# Shaping a nanobody interface against a DUF5655 protein

The target is a DUF5655 domain-containing protein from Actinomycetes.

Target sequence: MAQQRPASAESTPEQVFSNSPERLRIYEAVGRALSGAVPATVHTTISQVAFRNRRGFAYVWNPRRHLKTDVPAVLSIVLPRRLESSRFKEIVHPSPGVWMHHLELRTVEDIDDEVAGWLEEAFAAAG

Starting nanobody, numbered sequentially along the chain: QVQLVESGGGLVQPGRSLRLSCAASGYVFEYWFFAWYRQAPGKQRELVASIINDDYTYYADSVKGRFTISRDNGKNTVYLQMNSLKPEDTAVYYCNVGGINYWGQGTQVTVSS

Predicted structure:
């Protein structure tokens, strides 16, 4: 059973992305790719926007709040398998059956059909 | 740079409990997973428990049912509640932020009569 996180009433995507129109456009493009394909729910925390089925499967966050970087946003995708793509800056395997893939997003065009397909697979696996 | 500080270790009798804390500071990925590892003398570090955004938790078989990993809401602090401690749990316990291999200094847990 997935643990439910208490909702953070103070947190908004605008706050996560530092009211940056550039970062918000990218975040919103992830949302559009998902809302057209799967019925994910959205949970916003201090540091990220989480997309959930029964469990969280995709997370969009503002790396500048945590790192010295010029990357506007990162999409982290959780799957029970490792994806074979050079697009990921990091792939983490924190436990058996859980692979987290970090994709740097620089423009809305980075959220293409390949990314949408990964998100659909991740949503299904998080059910 | 992420800095990790573990605390809460000590000498305890078998069957007792300890609560370890890991405070993270600096540039920290709040969405990142946190993990507790332990290393007994002469052994390699082993994964004890991990947590990703409260959505995914993992426990090694040797601690399942006795240890609980948790994360303070909205903070960069991770806990390991260790119940029903056994001499086999004696080790230095390390906190780790996965994916970028930041480690703390460790905190000693010794379980003996």
């Amino acid at each position: 059973m997935a643990q439910q996180r208490p909702a953070s009433a103070e947190s908004t995507p605008e706050q996560v992305f530092s009211n940056s129109p550039e970062r918000l456009r990218i975040y919103e493009a992830v949302g559009r790719a998902l809302s057209g394909a799967v019925p994910a729910t959205v949970h916003t925390t201090i540091s990220q926007v989480a997309f959930r089925n029964r469990r969280g499967f995709a997370y969009v966050w503002n790396p500048r709040r945590h790192l010295k970087t010029d990357v506007p946003a990162v999409l982290s995708i959780v799957l029970p398998r490792r994806l074979e793509s050079s697009r990921f800056k990091e792939i983490v395997h924190p436990s058996p059956g859980v692979w987290m893939h970090h994709l740097e997003l620089r423009t809305v065009e980075d959220i293409d059909d390949e990314v949408a397909g990964w998100l659909e697979e991740a949503f299904a696996a998080a059910g | 740079q992420v800095q990790l500080v573990e605390s809460g270790g000590g000498l305890v009798q078998p069957g007792r409990s300890l609560r370890l804390s890991c405070a993270a500071s600096g540039y920290v990925f709040e969405y990142w997973f946190f993990a507790w590892y332990r290393q007994a003398p002469g052994k390699q570090r082993e994964l004890v428990a991990s947590i990703i955004n409260d959505d995914y938790t993992y426990y090694a078989d040797s601690v399942k049912g006795r240890f609980t990993i948790s994360r303070d809401n909205g903070k960069n602090t991770v806990y390991l509640q260790m119940n029903s401690l056994k001499p086999e749990d004696t080790a230095v316990y390390y906190c780790n932020v996965g994916g970028i291999n930041y480690w703390g200094q460790g905190t000693q847990v010794t379980v003996s009569s």

Nothing here is measured in a laboratory: both the structures and the effects of mutations are computational predictions.

## The CDR1 aromatics and the CDR2 salt bridge

The first design makes the binder mutations Y27S, D55L and Y58F. Relative to the reference (the best design so far, here the starting nanobody), its predicted interaction is weaker. In the reference, binder D55 forms a salt bridge with target R52 and a hydrogen bond with target Y59, neither of which a leucine side chain can make. Binder Y58 rests on target S95 and P96, while binder Y27 only grazes target R65. The mutant has no reliable pose, so blaming the lost charge is an inference.

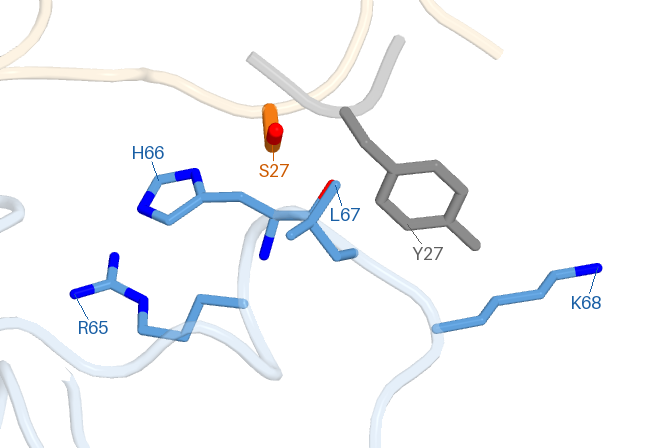
Y27S near target R65, H66 and L67, with the old side chain in gray, the new one in orange and target residues in blue. In every panel, a dashed line is a polar contact in that particular model; the text counts only contacts that most of the models share.

Y31F, F33S and D54E together appear beneficial to predicted binding, and this design becomes the reference. Binder residue 31 leaves target Q48 and W61, and residue 33 trades packing against target V92 and P94 for a faint touch on P94. Binder E54 just reaches target R52. The nanobody also shifts, bringing its F29 against target H66. The contacts alone do not explain the gain, though a smaller residue 33 may let the binder settle differently.

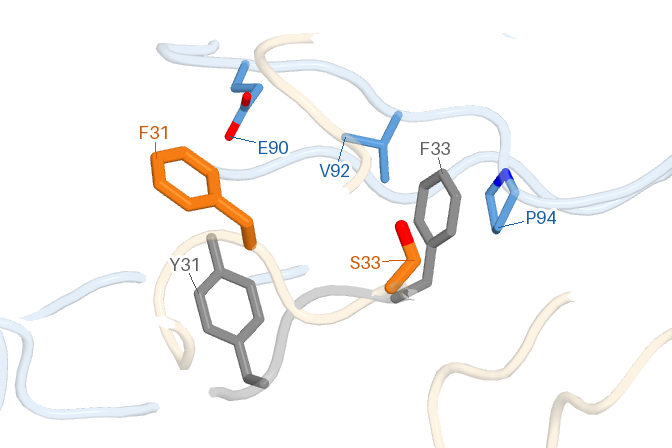
Y31F and F33S with target E90, V92 and P94.

According to the structural model, F31R with D55Y greatly decreases binding. Binder F31 has no stable contact to lose, whereas D55 pairs with target R52, lies against R55 and hydrogen-bonds to the backbone of G56. The mutant cannot be placed with confidence, but replacing a small acid with a bulky, neutral ring beside two arginines is a plausible cause.

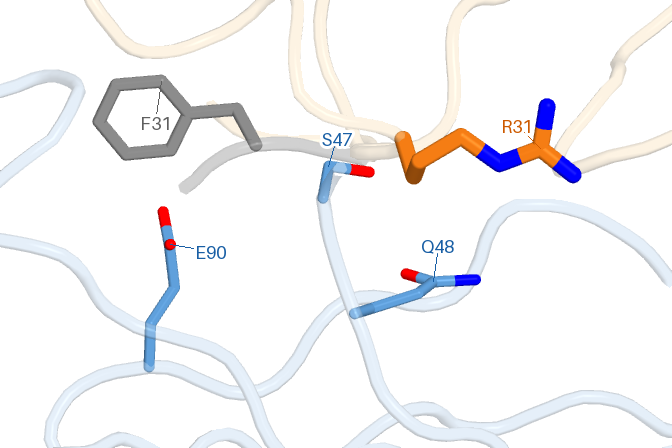
F31R with target S47, Q48 and E90.

Compared with the reference, Y27N and F29W make the modelled interaction weaker. Binder residue 27 loses its packing on target H66, while the tryptophan at 29 keeps that histidine and exchanges target S47 for W61. Binder N53 and D55 gain hydrogen bonds to target Q48 and Y59 respectively, but D55 comes away from target R55. The new bonds seemingly do not repay the lost packing.

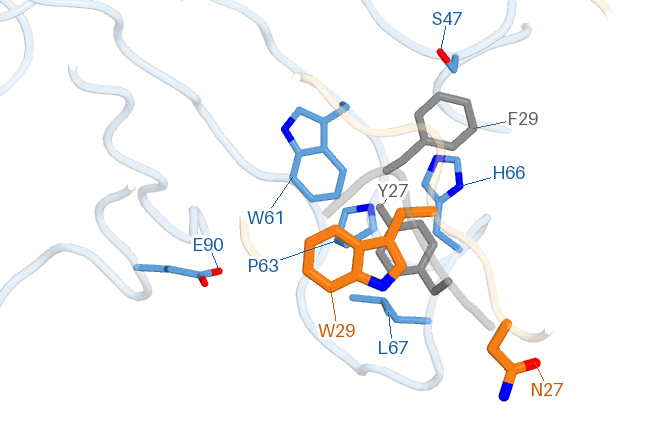
F29W and Y27N with target S47, W61, H66 and L67.

S50R and Y58R appear highly detrimental to predicted binding. In the reference, binder S50 hydrogen-bonds to the backbone of target P94, and binder Y58 covers target S95 and P96. No dependable pose emerges for the mutant. These three loop residues offer no negative charge to an arginine, so they probably suit a short hydroxyl and a flat ring better.

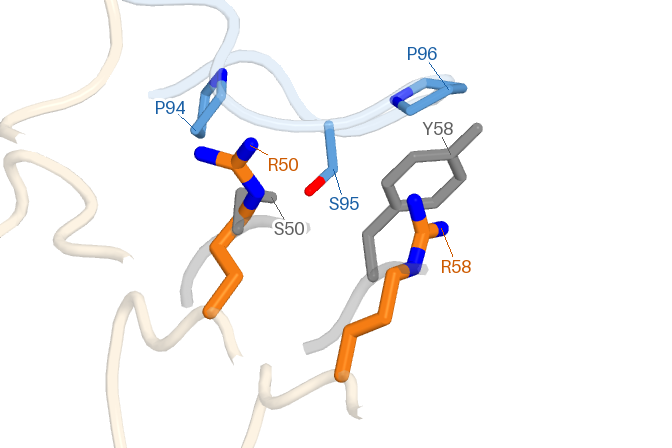
Y58R and S50R beside target P94, S95 and P96.

In the structural model, F29E with E30Q decreases binding. Binder F29 packs against target S47 and H66; in a shifted pose, the glutamate instead hydrogen-bonds to target T45 and S47 and lies against S47 and Q48. Binder residue 30 has no lasting contact before or after, and binder W32 gains target W61. New hydrogen bonds need not mean improvement, perhaps because a carboxylate must shed water to form them.

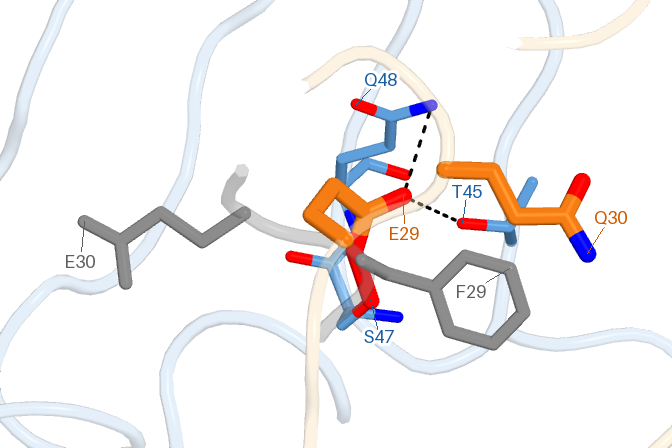
F29E and E30Q with target T45, S47 and Q48.

Against the reference, Y27H and D55Q make the predicted interaction much weaker. The mutations alter the ring that meets target H66 and the acid that pairs with target R52, and the mutant's placement is uncertain. Glutamine can still form hydrogen bonds but is longer and uncharged, which suggests that polarity alone is not enough at binder position 55.

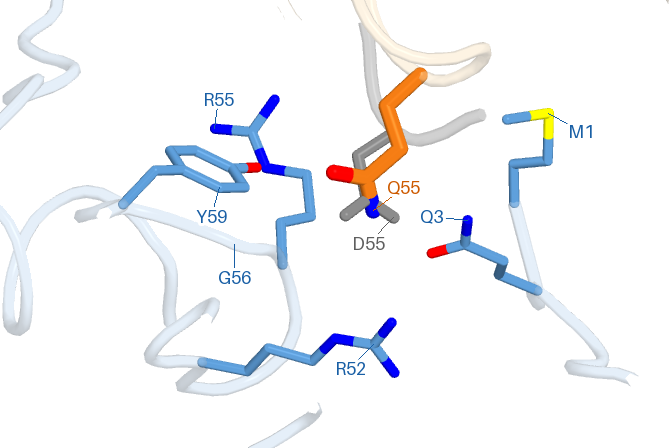
D55Q with target R52, R55, G56 and Y59.

## The target's strands and the P94 loop

F29S with I52L appears inconsequential for predicted binding, and the reference stays. Binder residue 29 gives up target S47 and H66, while residue 52 moves its packing from target P94 to M100. Either the ring at 29 is dispensable and leucine is a fair substitute for isoleucine, or a loss and a gain cancel.

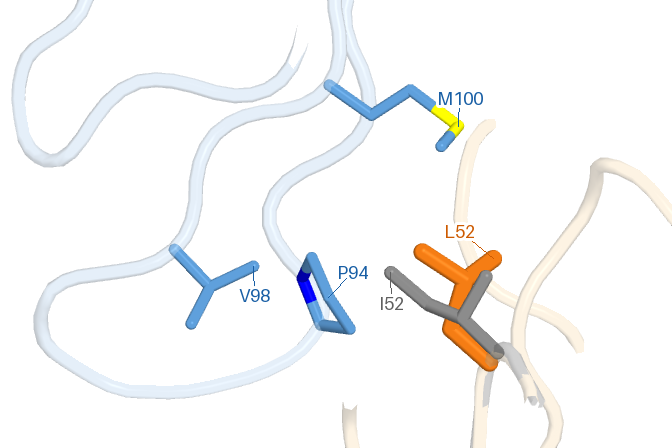
I52L with target P94, V98 and M100.

According to the model, F29T with N53Y decreases binding. The threonine does not take over the phenylalanine's contacts with target S47 and H66. Binder residue 53 abandons its hydrogen bond to target Y59, bonding instead to target H43 and packing against H43 and T45. The pose shifts, and binder W32 meets target W61. The large tyrosine may draw CDR2 toward a less favorable position.

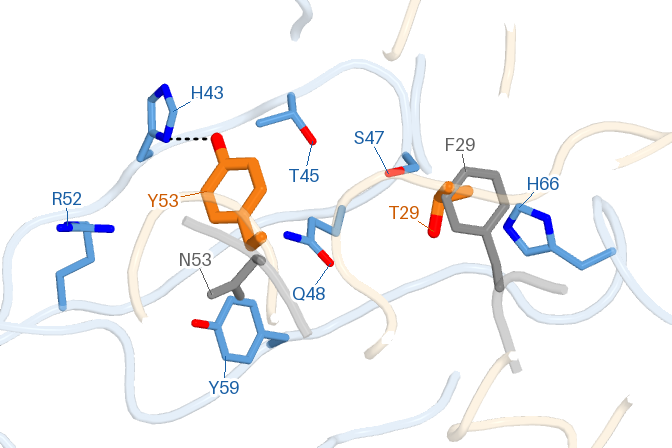
N53Y and F29T with target H43, T45, Y59 and H66.

Relative to the reference, S50K and G99H make the computed interaction weaker. Lysine loses the serine's hydrogen bond to the backbone of target P94 and only brushes that residue. In CDR3, histidine loses the glycine's slight contact with target E90. The binder moves, as might be expected if these positions have little room for larger side chains.

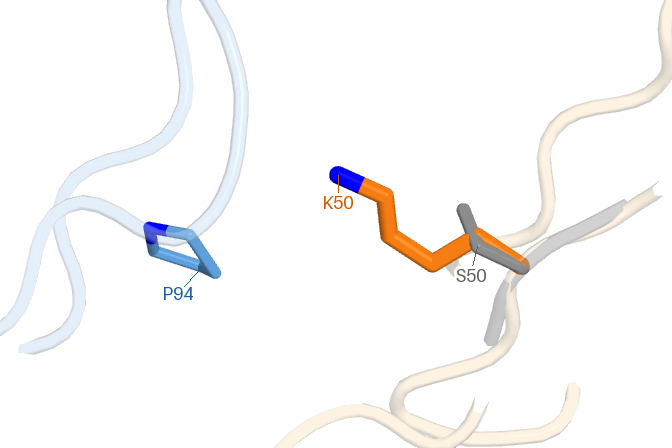
S50K beside target P94.

W32D and G99D appear strongly detrimental to modelled binding. Binder W32 has no steady partner in the reference and G99 merely skims target E90, so lost contacts explain little, and the mutant has no trustworthy pose. The added negative charge may repel target E90, or the tryptophan may help to hold CDR1 in shape.

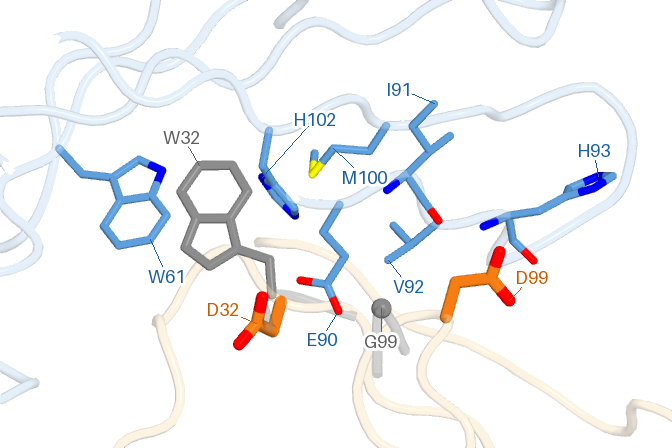
G99D and W32D with target W61, E90, V92 and H102.

The structural model predicts that F31H with S33G increases binding, so both mutations enter the reference. Where phenylalanine makes no stable contact, binder H31 hydrogen-bonds to target Q48 and packs against Q48, Y59 and M100. Glycine at 33 gives up only a light touch on target P94. Binder W32 now reaches target E90 and V92, and binder F29 moves from target H66 to L67. A ring that can also hydrogen-bond seems to suit this partly polar patch, although the glycine may share the credit by letting the loop rearrange.

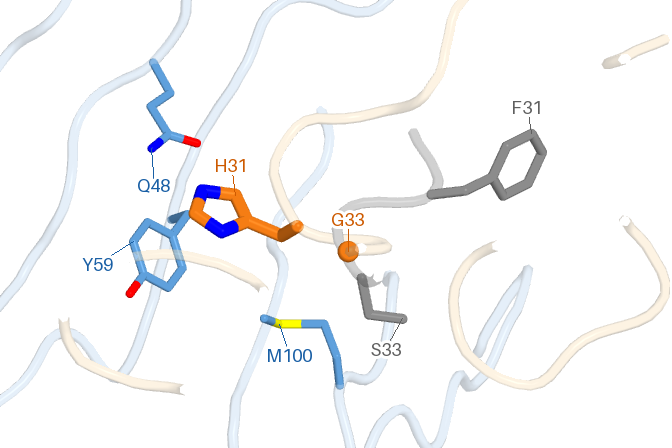
F31H and S33G with target Q48, Y59 and M100.

Compared with this reference, Y27R and G98K make the predicted interaction weaker. The arginine keeps the packing on target H66 and adds hydrogen bonds to the backbone of target R65 and H66. The lysine lies on target P94, but the glycine's backbone-to-backbone bond with target H93 is gone. Binder F29 regains target H66, binder H31 exchanges target Y59 and M100 for W61, and binder W32 leaves target E90. These losses seem to outweigh the gains around the target's H66.

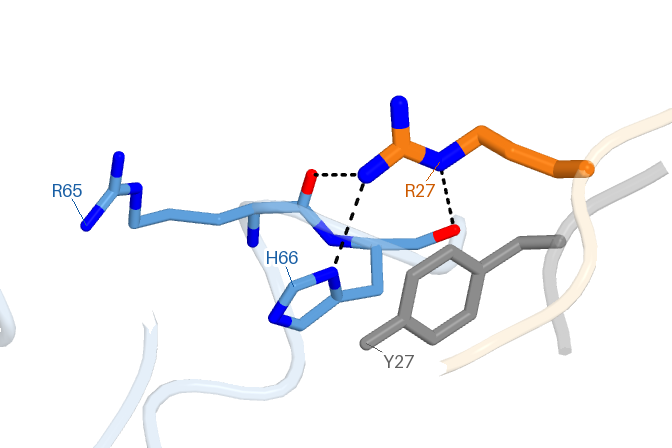
Y27R beside target R65 and H66.

## CDR2 and the surface around target Y59

A35D with D55E appears very detrimental to computed binding. Binder A35 makes no regular contact with the target, while D55 engages target R52, R55 and G56. Without a reliable mutant pose, two explanations remain open. Glutamate keeps the charge but may be too long for the site, and an aspartate at 35 may disturb the nanobody's own packing.

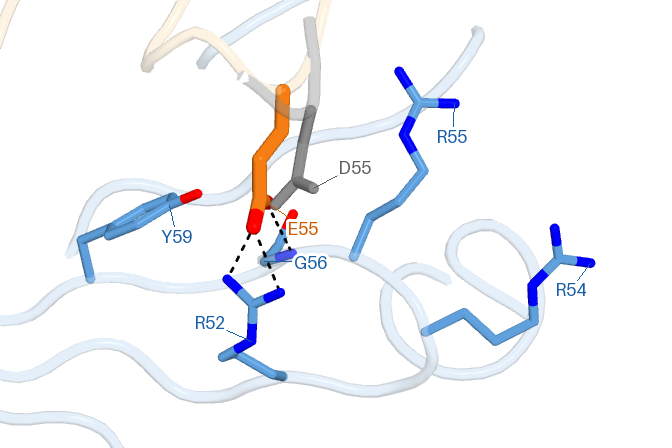
D55E with target R52, R55, G56 and Y59.

According to the structural model, F29T with N53V greatly increases binding, and this design becomes the reference. Binder N53 hardly reaches target Y59, whereas valine packs against both Y59 and M100. Binder residue 29 keeps target W61 and releases L67. Binder H31 moves from target Y59 and M100 to W61 and gains a backbone hydrogen bond to target H102. Binder D55 adds a bond to target Y59, while binder W32 leaves target V92. F29T is also present in the unfavorable N53Y design, which points to the compact, hydrophobic valine as the likelier cause, although the two designs start from different references.

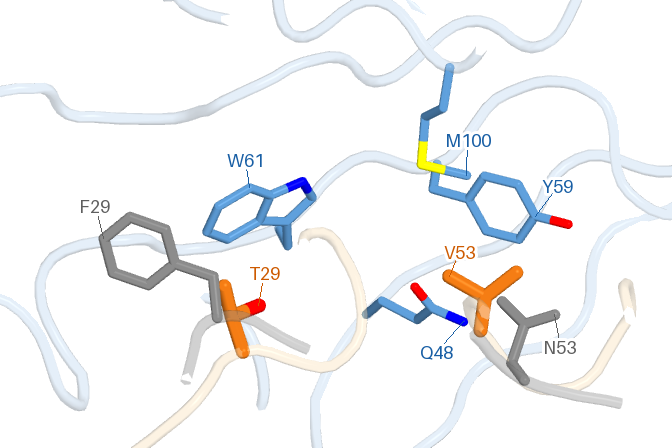
N53V and F29T with target Q48, Y59, W61 and M100.

Relative to the new reference, H31T and D55P make the expected interaction far weaker. Threonine loses the histidine's bonds to target Q48 and H102, instead bonding to W61 and packing on Y59 and S76. Proline rests on target R55 but forfeits the salt bridge to R52 and the bonds to G56 and Y59. Binder T29 and E30 gain target H66 and Q48, while binder W32 and V53 lose their hold on target E90 and M100. The dismantled polar network around position 55 probably accounts for much of the drop.

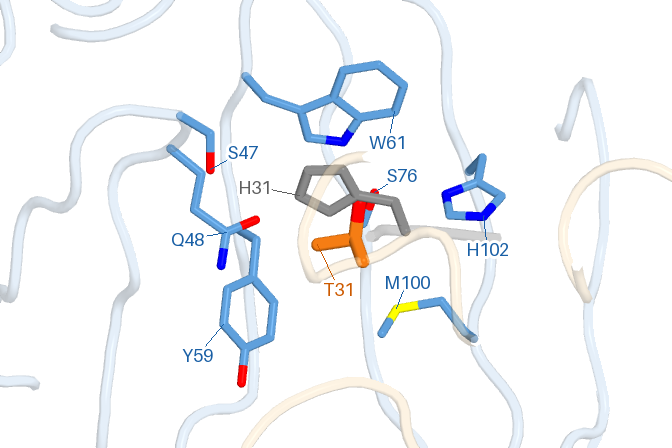
H31T with target Q48, Y59, W61 and S76.

Y58K and G99V appear severely detrimental to predicted binding. Lysine still lies against target S95 and P96, and valine turns a glancing contact with target E90 and V92 into packing. Binder T29 gains target H66, and binder Y56 loses its hydrogen bond to target R55. These changes hardly explain so large a fall, though a flexible lysine may cover proline less well than a ring does.

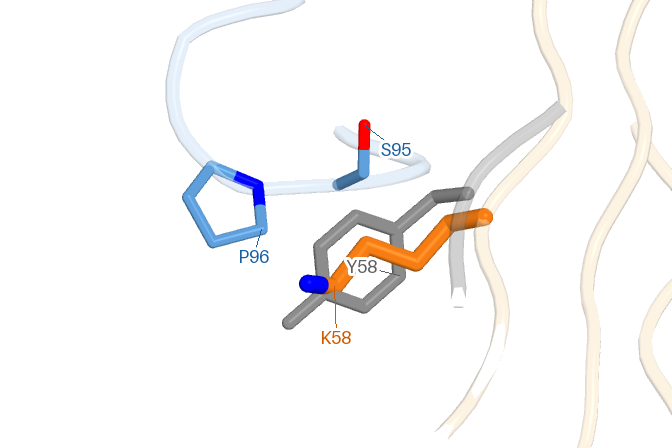
Y58K beside target S95 and P96.

In the model, I52Q with Y56F sharply decreases binding. Binder I52 packs against target V92, P94 and M100, of which glutamine keeps only P94. Binder Y56 hydrogen-bonds to target R55 and the G56 backbone and packs against R55, V78 and V98; phenylalanine holds none of these. Binder D55 also loses target R52 and Y59, although binder H31 and E54 gain packing on target Q48 and Y59. The tyrosine hydroxyl may pin this part of CDR2, but its effect cannot be separated from that of a polar residue at 52.

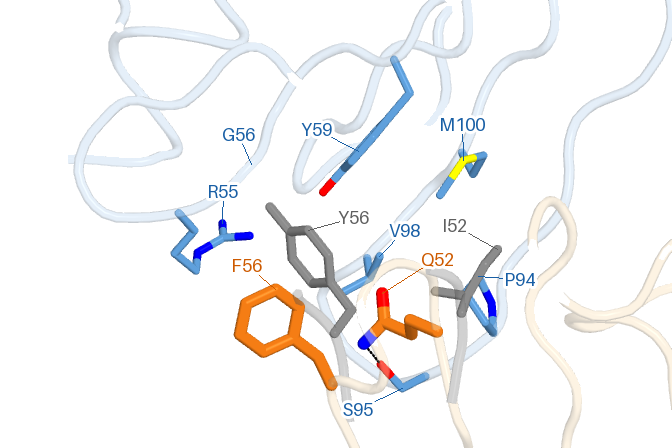
Y56F and I52Q with target R55, G56, P94, V98 and M100.

## The whole interface

The best design overall is the reference established by F29T and N53V. It differs from the start by F29T, Y31H, F33G, N53V and D54E, and is predicted to bind far better, with a confidently modelled interface.

Final sequence: QVQLVESGGGLVQPGRSLRLSCAASGYVTEHWGFAWYRQAPGKQRELVASIIVEDYTYYADSVKGRFTISRDNGKNTVYLQMNSLKPEDTAVYYCNVGGINYWGQGTQVTVSS

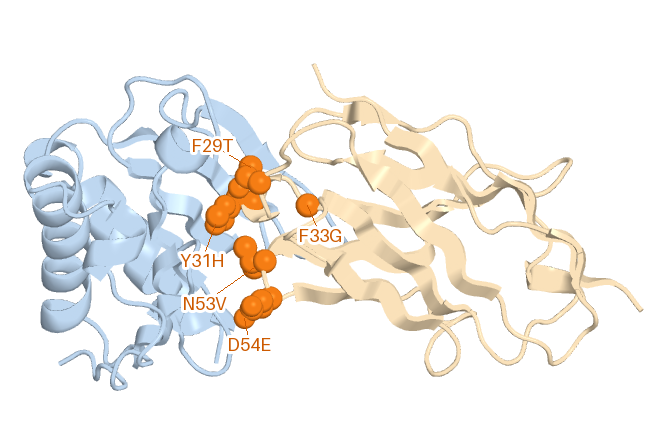
The final complex, with the target in pale blue, the binder in pale orange and the side chains that differ from the start as orange spheres.

The predictions favor a binder anchored through CDR2. They prefer a short acid at position 55, facing target R52, G56 and Y59, and a tyrosine at 56 that combines hydrogen bonding with packing on target V78 and V98. Compact hydrophobic residues at 52 and 53 cover target V92, P94, M100 and Y59. A small hydroxyl at 50 and a tyrosine at 58 hold the target's P94–P96 loop, joined by the binder's framework L47 on target S95.

In CDR1, they favor histidine at 31 against target Q48, W61 and H102, accompanied by glycine at 33. Binder Y27 lies on target H66, E30 bonds to target S47, and W32 reaches target L67 and E90. A threonine is enough at 29, beside target W61.

The predictions disfavor designs that replace binder D55, Y27 or Y58, put long basic side chains at 50, or enlarge the CDR3 glycines at 98 and 99. Because the mutations come in groups, these recurring patterns are firmer guides than any one substitution. A new contact is most promising when it leaves the CDR2 anchor intact.